The surface this binder covered, on a bacterial polymerase nucleotidyl transferase domain-containing protein, ran from a proline on a helix, across strands bearing leucines and an asparagine, to an acidic loop, with a phenylalanine alongside. Every verdict on binding here came from a prediction, and the structures too were computed rather than measured.

Target sequence: MKRPDIVRRIAEVIHHIAPDAKTILYGSEARGDARHDSDIDLLILLDDSEELTPDRELELRRPLSELEAQTGVAINALVLLRHAWEQLVSPFTINVSREGIVL

Starting minibinder, 86 residues: SLRERVEAALQEARDHARARGVLTGEDTGRDGVEEDYAFIRRMKARRERLNREAVQQGRADLAVRLHPLAVLLNAYSRWTRRQAAQ

Folding the sequences together gives this model.
Amino acid sequence: MKRPDIVRRIAEVIHHIAPDAKTILYGSEARGDARHDSDIDLLILLDDSEELTPDRELELRRPLSELEAQTGVAINALVLLRHAWEQLVSPFTINVSREGIVL
Amino acid sequence: SLRERVEAALQEARDHARARGVLTGEDTGRDGVEEDYAFIRRMKARRERLNREAVQQGRADLAVRLHPLAVLLNAYSRWTRRQAAQ
């Protein structure tokens, strides 16, 4: 992890908004080969007791967009319910499971 | 169908990025940069609409399928800024 301060800020923001969510860092930051201009890639798994709606997704994305503006670093966030993620199998889900770091 | 629209968006963005040299890191200078920004802006809006539809329909598979489009458009945006700085 090349940029742990911004990753910690992201984790704090998400924990405040969705304390039961499981947030997974993946991509170059998780692998340790991030450049200063690399995106930060996140998978945010909401607890299955929640309803995932466009409004709920926006509640998470908006403060992440504020962090983007403050840091100049793009944040790609994928928001899913936990059970929906667990039922998907693809090259993408395998890569995230292999390289991901639970925040 | 929503799946067909998702796949079409992915294919269009990949084809456009490939033709411009984004995927190979080719430097093209400033020529075409204005059109590149317009394309990226249009495709970002299209991805956001498709993602909202996927979430509303509970289609996690399509939300996951759309994610590479977001990644590609950010890479294209970084490439375009490099061309504009020439």
């Amino acid at each position: 992890m090349k940029r742990p301060d911004i990753v910690r800020r992201i984790a704090e923001v998400i924990h405040h908004i969705a304390p039961d969510a499981k947030t997974i860092l993946y991509g170059s930051e998780a692998r340790g080969d991030a450049r200063h201009d690399s995106d930060i890639d996140l998978l945010i798994l909401l607890d299955d007791s929640e309803e995932l709606t466009p409004d709920r997704e926006l509640e998470l994305r908006r403060p992440l967009s504020e962090l983007e503006a403050q840091t100049g670093v793009a944040i790609n966030a994928l928001v899913l319910l936990r059970h929906a993620w667990e039922q998907l199998v693809s090259p993408f889900t395998i890569n995230v499971s292999r390289e991901g770091i639970v925040l | 169908s929503l799946r067909e629209r998702v796949e079409a968006a992915l294919q269009e963005a990949r084809d456009h990025a490939r033709a411009r040299g984004v995927l190979t890191g080719e430097d093209t200078g400033r020529d075409g940069v204005e059109e590149d920004y317009a394309f990226i802006r249009r495709m970002k809006a299209r991805r956001e609409r498709l993602n909202r539809e996927a979430v509303q329909q509970g289609r996690a598979d399509l939300a996951v399928r759309l994610h590479p489009l977001a990644v590609l458009l950010n890479a294209y945006s970084r490439w375009t800024r490099r061309q504009a700085a020439q």

The binder's second helix lay against target Leu52, Thr53 and Pro54, while its third reached target Tyr26, Asp39, Asn76 and Phe92. Each design was built on the best one so far, the template, and compared with it.

The first swap was Ala70Gly, in the third helix, where the alanine only grazed target Asn76. The design ranked better and became the template. Glycine made equally little contact, but binder Val71 now rested on target Asn76, and binder Asn74 on target Ala74. Losing the methyl may have let the neighbouring side chains settle a little differently.

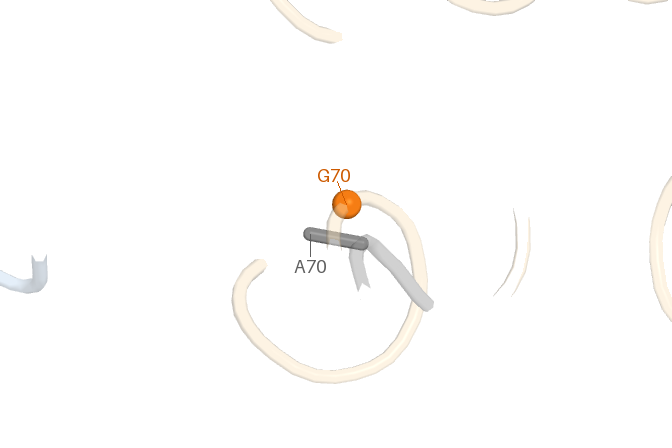
Ala70Gly, with the old side chain gray and the new residue orange; target residues, otherwise blue, are too distant to be drawn. Here and below, any dashes link polar atoms that lie close in one sampled model; some don't hold up in repeat predictions, and the text doesn't count them.

Gln56Leu+Ala63Tyr replaced a second-helix glutamine lying against target Pro54 and a third-helix alanine that skimmed target Leu78 and Leu80. Predicted affinity was far lower. The binder could not be placed reliably, so there were no new contacts to read. A rigid tyrosine ring might have crowded the target's strand, but either swap could have been responsible.

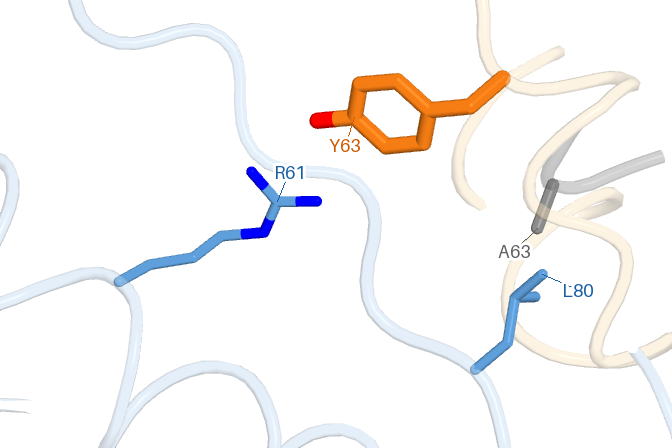
Ala63Tyr laid onto the template's pose, with target Arg61 and Leu80.

In Val55Arg+Val71Lys, two valines became long, positively charged residues. Binder Val55 had sat against target Leu52, Thr53 and Pro54, and Val71 against target Asn76. This design came out far behind in the prediction. Lys71 formed a salt bridge with target Asp41, but Arg55 found no stable partner, the binder shifted, and binder Gln56 and Val64 lost target Pro54 and Leu88, respectively. The new ion pair apparently could not make up for the lost nonpolar packing.

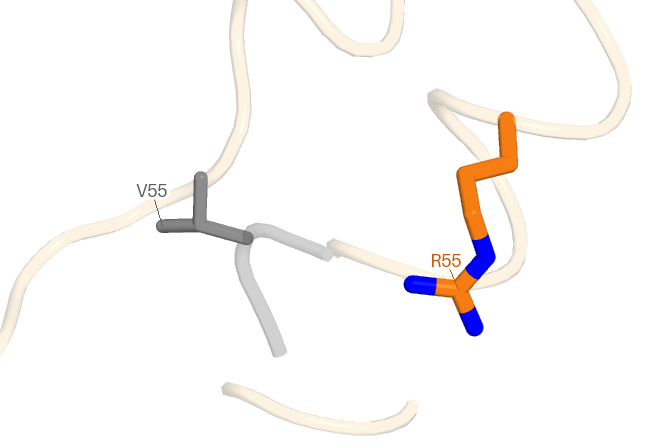
Val55Arg, with the old binder laid onto the new pose and no target residue near enough to draw.

Ala63Lys+Arg78Lys changed the alanine near target Leu78 and Leu80, along with the third-helix arginine that formed a salt bridge to target Asp39. It ranked far worse, and no trustworthy binding geometry emerged. Lysine keeps arginine's charge but lacks its broad hydrogen-bonding head, and at position 63 it would bring a charge close to leucines. Either could have hurt.

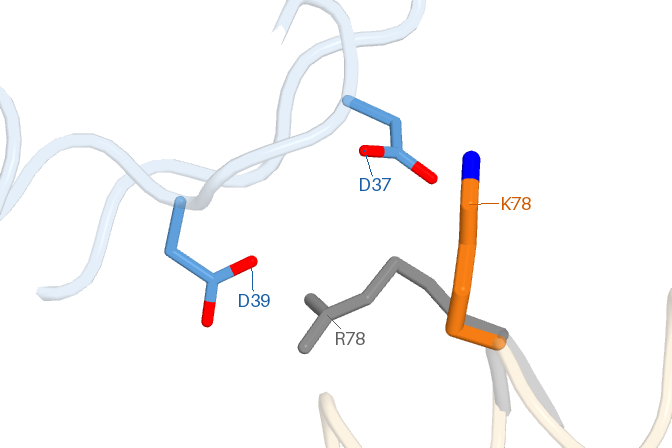
Arg78Lys laid onto the template's pose, with target Asp37 and Asp39.

Gln56Trp+Ala63Ile put larger hydrophobic residues in place of the glutamine on target Pro54 and the alanine beside target Leu78 and Leu80. The modelled interface deteriorated sharply, leaving the binder's position uncertain. The bulky indole or the branched isoleucine may have fitted poorly, though no contacts were available to show which.

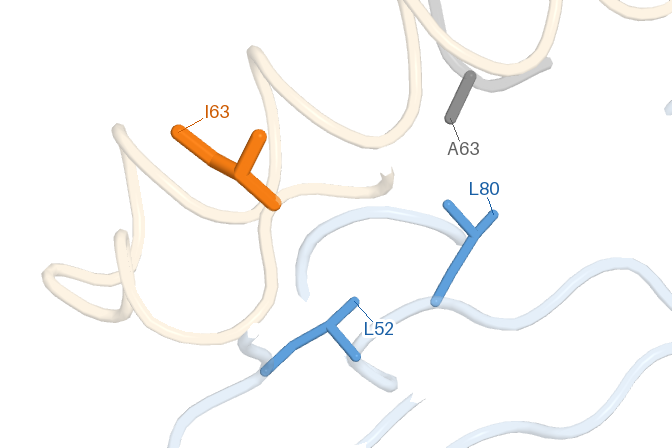
Ala63Ile laid onto the template's pose, with target Leu52 and Leu80.

Arg52Leu+Gln56Arg altered two second-helix residues that both leaned on target Pro54. The design was predicted to bind more tightly, and both swaps joined Ala70Gly in the template. Binder Leu52 spread over target Leu52, Thr53 and Pro54, while Arg56 made a salt bridge with target Glu51 and a hydrogen bond to the backbone of target Leu52. Elsewhere, binder Arg78 gained target Asp37, although His67 lost target Leu78 and Val71 lost target Asn76. Broader packing, the new polar links or both could explain the gain.

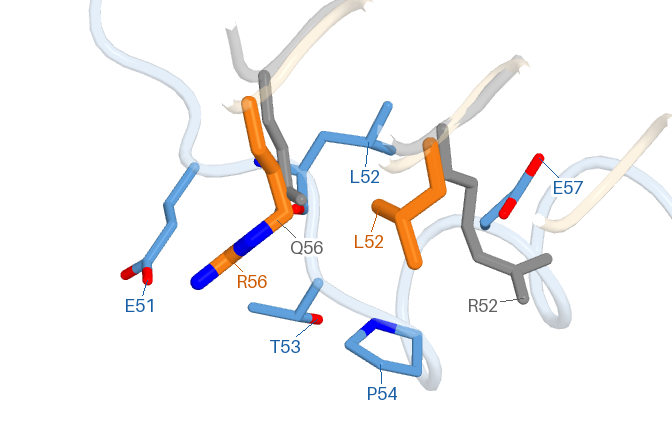
Arg52Leu+Gln56Arg, with the old binder laid onto the new pose, beside target Glu51, Leu52, Thr53, Pro54 and Glu57.

Next came Asn51Leu+Ala60Leu. In the new template, second-helix Asn51 hydrogen-bonded to target Arg61 and the backbone of target Val79, and third-helix Ala60 touched target Ala84. Predicted affinity fell a long way, with no dependable placement of the binder. Leucine cannot make asparagine's side-chain hydrogen bonds and needs more room than alanine, so both swaps were plausible causes.

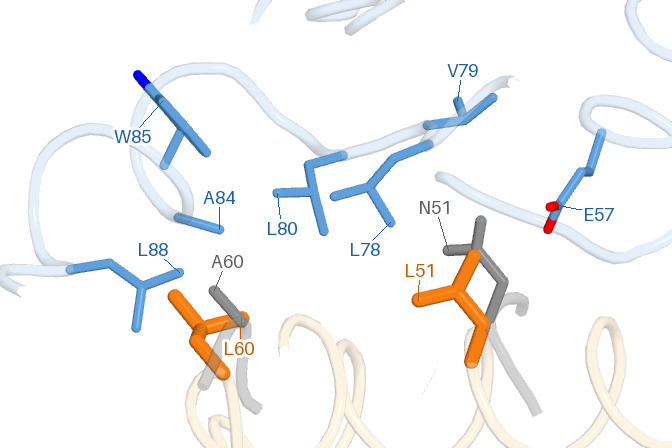
Asn51Leu+Ala60Leu, with target Glu57, Leu78, Val79, Leu80, Ala84, Trp85 and Leu88.

Leu66Gly+Asn74Met involved two third-helix residues. Leu66 had only brushed target Leu78, whereas Asn74 hydrogen-bonded to target Asp39 and lay against target Ala74. The pair ranked far worse. The binder adopted a different pose, with Met74 on target Phe92 and the Gly66 backbone hydrogen-bonded to target Tyr26. Losing a polar anchor may have released the helix, and losing the leucine may have weakened the binder's own structure.

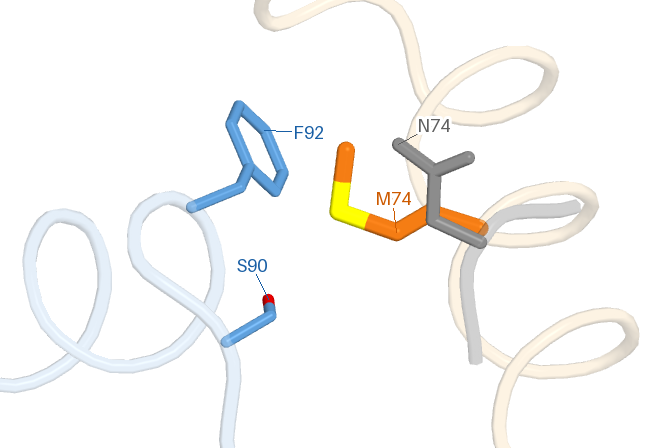
Asn74Met, with the old binder laid onto the new pose, near target Ser90 and Phe92.

Asp61Glu lengthened a third-helix acid that had marginal contact with target Leu88. The ranking stayed about the same, and the swap was not kept. Glu61 had no consistent partner, which suggested a peripheral position. Binder Val64, His67 and Val71 picked up target Leu80, Leu78 and Asn76, respectively, without any clear benefit.

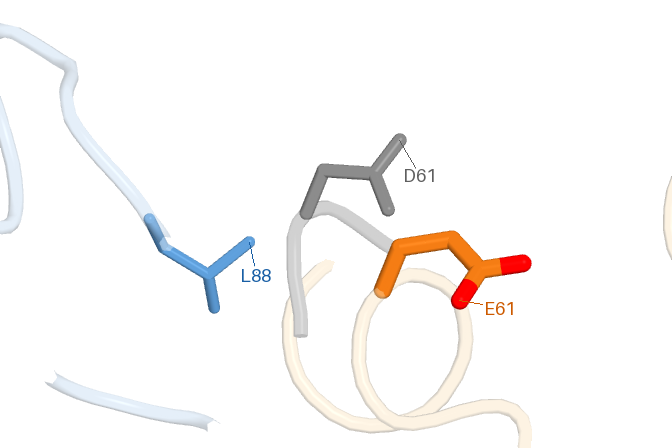
Asp61Glu beside target Leu88.

Val55Leu+Leu66Ala enlarged the valine, which in this template met target Leu52, Leu80 and Leu81, and trimmed the leucine at the edge of target Leu78. The design was predicted to bind much more weakly. Leu55 touched target Leu52 and Glu57, Ala66 made no lasting contact, and binder His67 and Val71 regained target Leu78 and Asn76. Leucine may have fitted position 55 less well, but both designs that removed binder Leu66 fared badly, so a structural role for that residue was also possible.

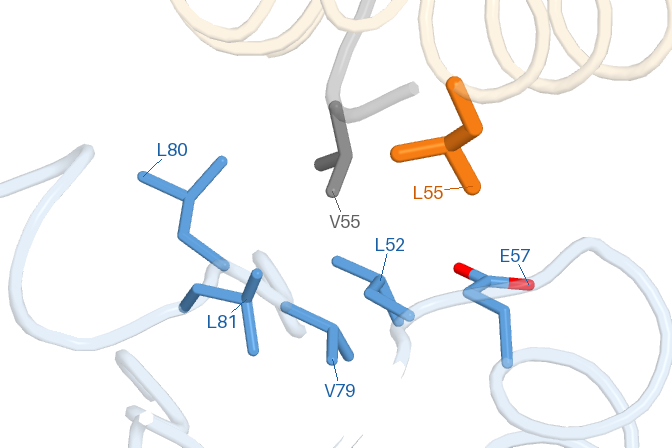
Val55Leu, with target Leu52, Glu57, Val79, Leu80 and Leu81.

Glu48Ile+Arg78Pro replaced a second-helix glutamate lying against target Arg61 and the arginine that engaged the acidic loop. Though close to target Arg35, that arginine paired with target Asp39 and hydrogen-bonded to the backbone of target Asp37. The design came out far behind, and the prediction gave no convincing complex. Proline would forfeit those bonds and tends to break helices, making it a likely culprit, although its effect was not isolated.

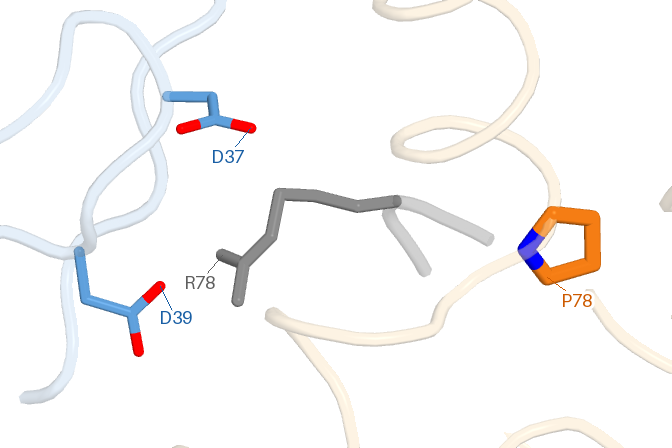
Arg78Pro laid onto the template's pose, with target Asp37 and Asp39.

Leu52Arg+Pro68Phe restored the original arginine where leucine had covered target Leu52, Thr53 and Pro54, and replaced a third-helix proline that had no regular target contact. The modelled interface improved, and this became the template. Arg52 touched only target Pro54, while Phe68 lay against target Phe92. Binder His67 left that ring and gained target Ala77 and Leu78, and Val71 recovered target Asn76. Aromatic packing and the removal of a proline from the helix probably helped, but the swap at 52 may have contributed too.

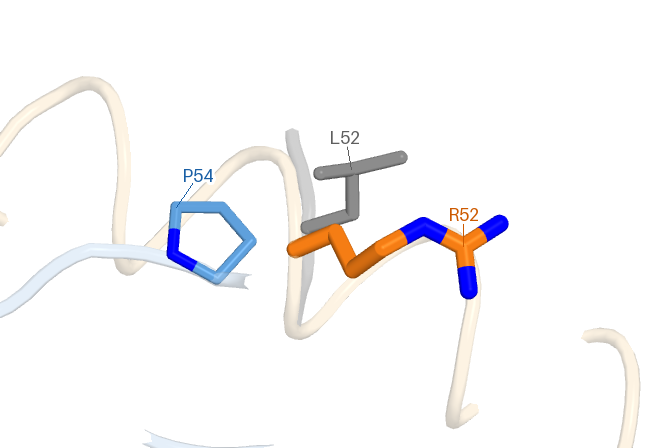
Leu52Arg, with the old binder laid onto the new pose, beside target Pro54.

Phe68His exchanged the ring on target Phe92 for a smaller, more polar one. Predicted affinity was essentially unchanged, and the template kept phenylalanine. Histidine still met target Phe92, so either ring seemed adequate.

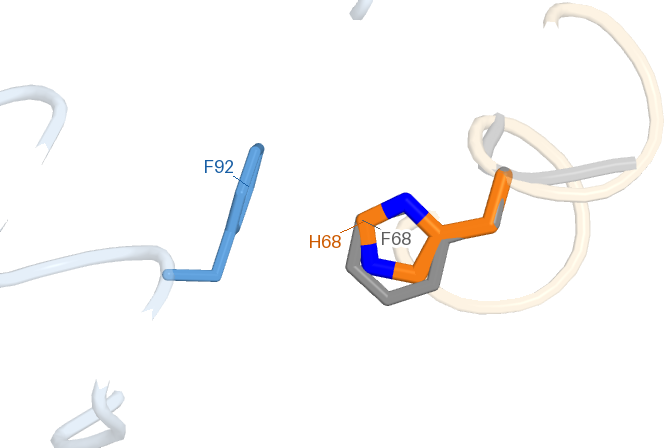
Phe68His beside target Phe92.

Arg47Lys changed a second-helix arginine that sat near the like charge of target Arg61. The design came out level with the template and was not carried forward. Lys47 made no persistent target contact, suggesting that any repulsion from the arginine had cost little.

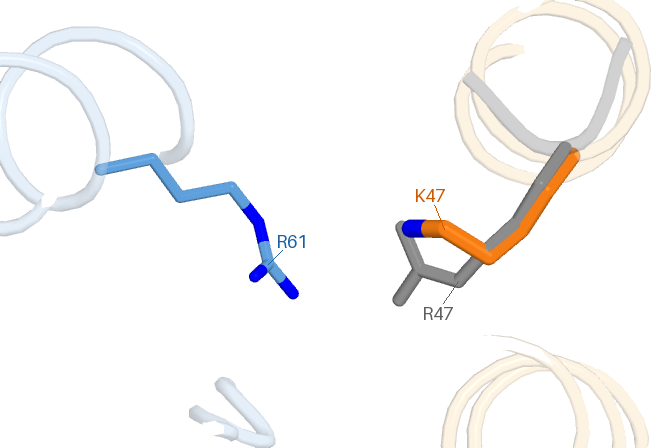
Arg47Lys, with target Arg61.

Ala63Met gave a long, flexible side chain to the position bordering target Leu78 and Leu80. It ranked about the same, so alanine stayed. Methionine settled against target Leu80, showing that a larger residue could fit. Size alone at position 63 was therefore unlikely to explain the earlier losses, which may have reflected shape, charge or the accompanying swaps.

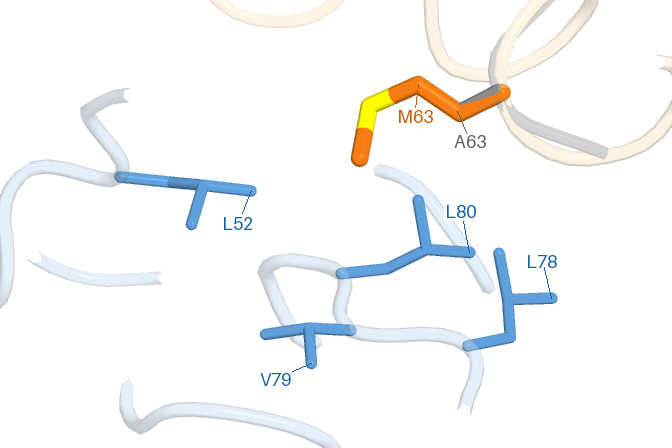
Ala63Met, with target Leu52, Leu78, Val79 and Leu80.

Arg52Tyr+Val55Ile replaced the arginine on target Pro54 and the valine on target Leu52, Thr53 and Pro54. The modelled interface held about even, and neither swap was retained. Tyr52 stayed on target Pro54, and Ile55 kept the valine's partners while adding target Glu57. Isoleucine shares valine's branching next to the backbone, which may have preserved the fit.

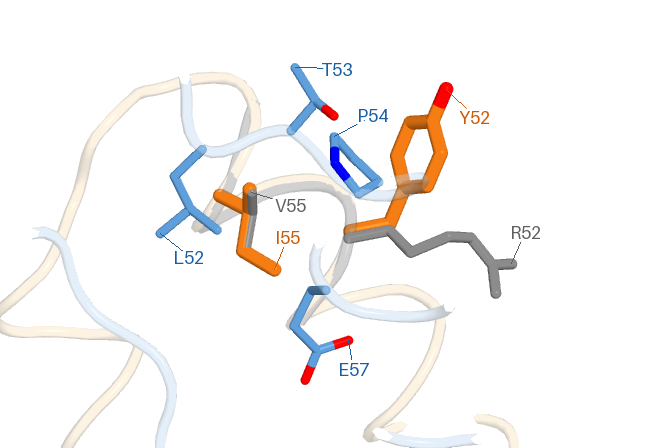
Arg52Tyr+Val55Ile, with target Leu52, Thr53, Pro54 and Glu57.

Phe68His+Gly70Ser changed the ring on target Phe92 together with the glycine just within reach of target Asn76. The design was predicted to bind about as tightly as the template, which remained in place. His68 kept the ring contact, and Ser70 hardly met target Asn76. Since serine was tolerated, the earlier gain from glycine was probably not a simple matter of making room.

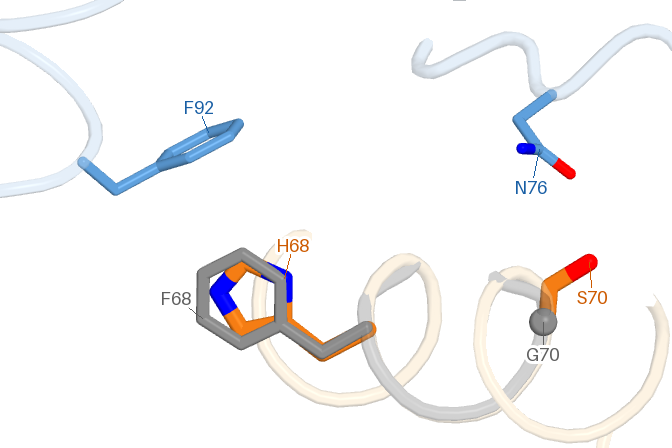
Phe68His+Gly70Ser, with target Asn76 and Phe92.

The best design overall was the one produced by Leu52Arg+Pro68Phe. With position 52 back at arginine, it differed from the start by Gln56Arg+Pro68Phe+Ala70Gly. It ranked far better than the start, and its interface was predicted with confidence.

Its sequence: SLRERVEAALQEARDHARARGVLTGEDTGRDGVEEDYAFIRRMKARRERLNREAVRQGRADLAVRLHFLGVLLNAYSRWTRRQAAQ

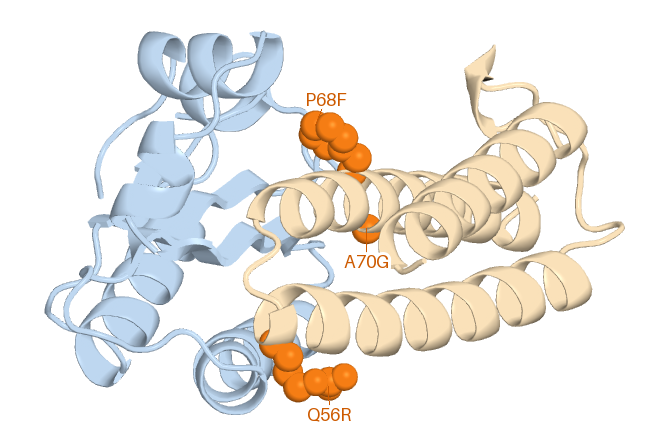
The whole final complex, with the target pale blue, the binder pale orange and the changes Gln56Arg+Pro68Phe+Ala70Gly as orange spheres.

On the binder's second helix, the predictions favored valine or isoleucine at 55 over target Leu52, Thr53 and Pro54, and a hydrogen-bonding Asn51, which met target Glu57 in the best design. Position 52 accepted arginine, leucine or tyrosine against target Pro54. Arginine suited position 56, although in the best design it simply lay on that proline, without its earlier salt bridge.

On the third helix, they favored a phenylalanine or histidine ring at 68 against target Phe92, beside binder Val64, and glycine or serine at 70. The best design also had His67 hydrogen-bonded to target Tyr26 and lying along the strand, a compact nonpolar Val71 and a polar Asn74 on target Asn76, and Arg78 paired with target Asp39. The swaps tried singly at binder positions 47, 61 and 63 made little difference.

The predictions disfavored designs that put charges at 55 and 71, made Asn51 or Asn74 hydrophobic, shortened Leu66, replaced Arg78, or combined large hydrophobic residues at 56 and 63. Every large loss came from a pair of swaps, so those warnings applied most firmly to the combinations tried.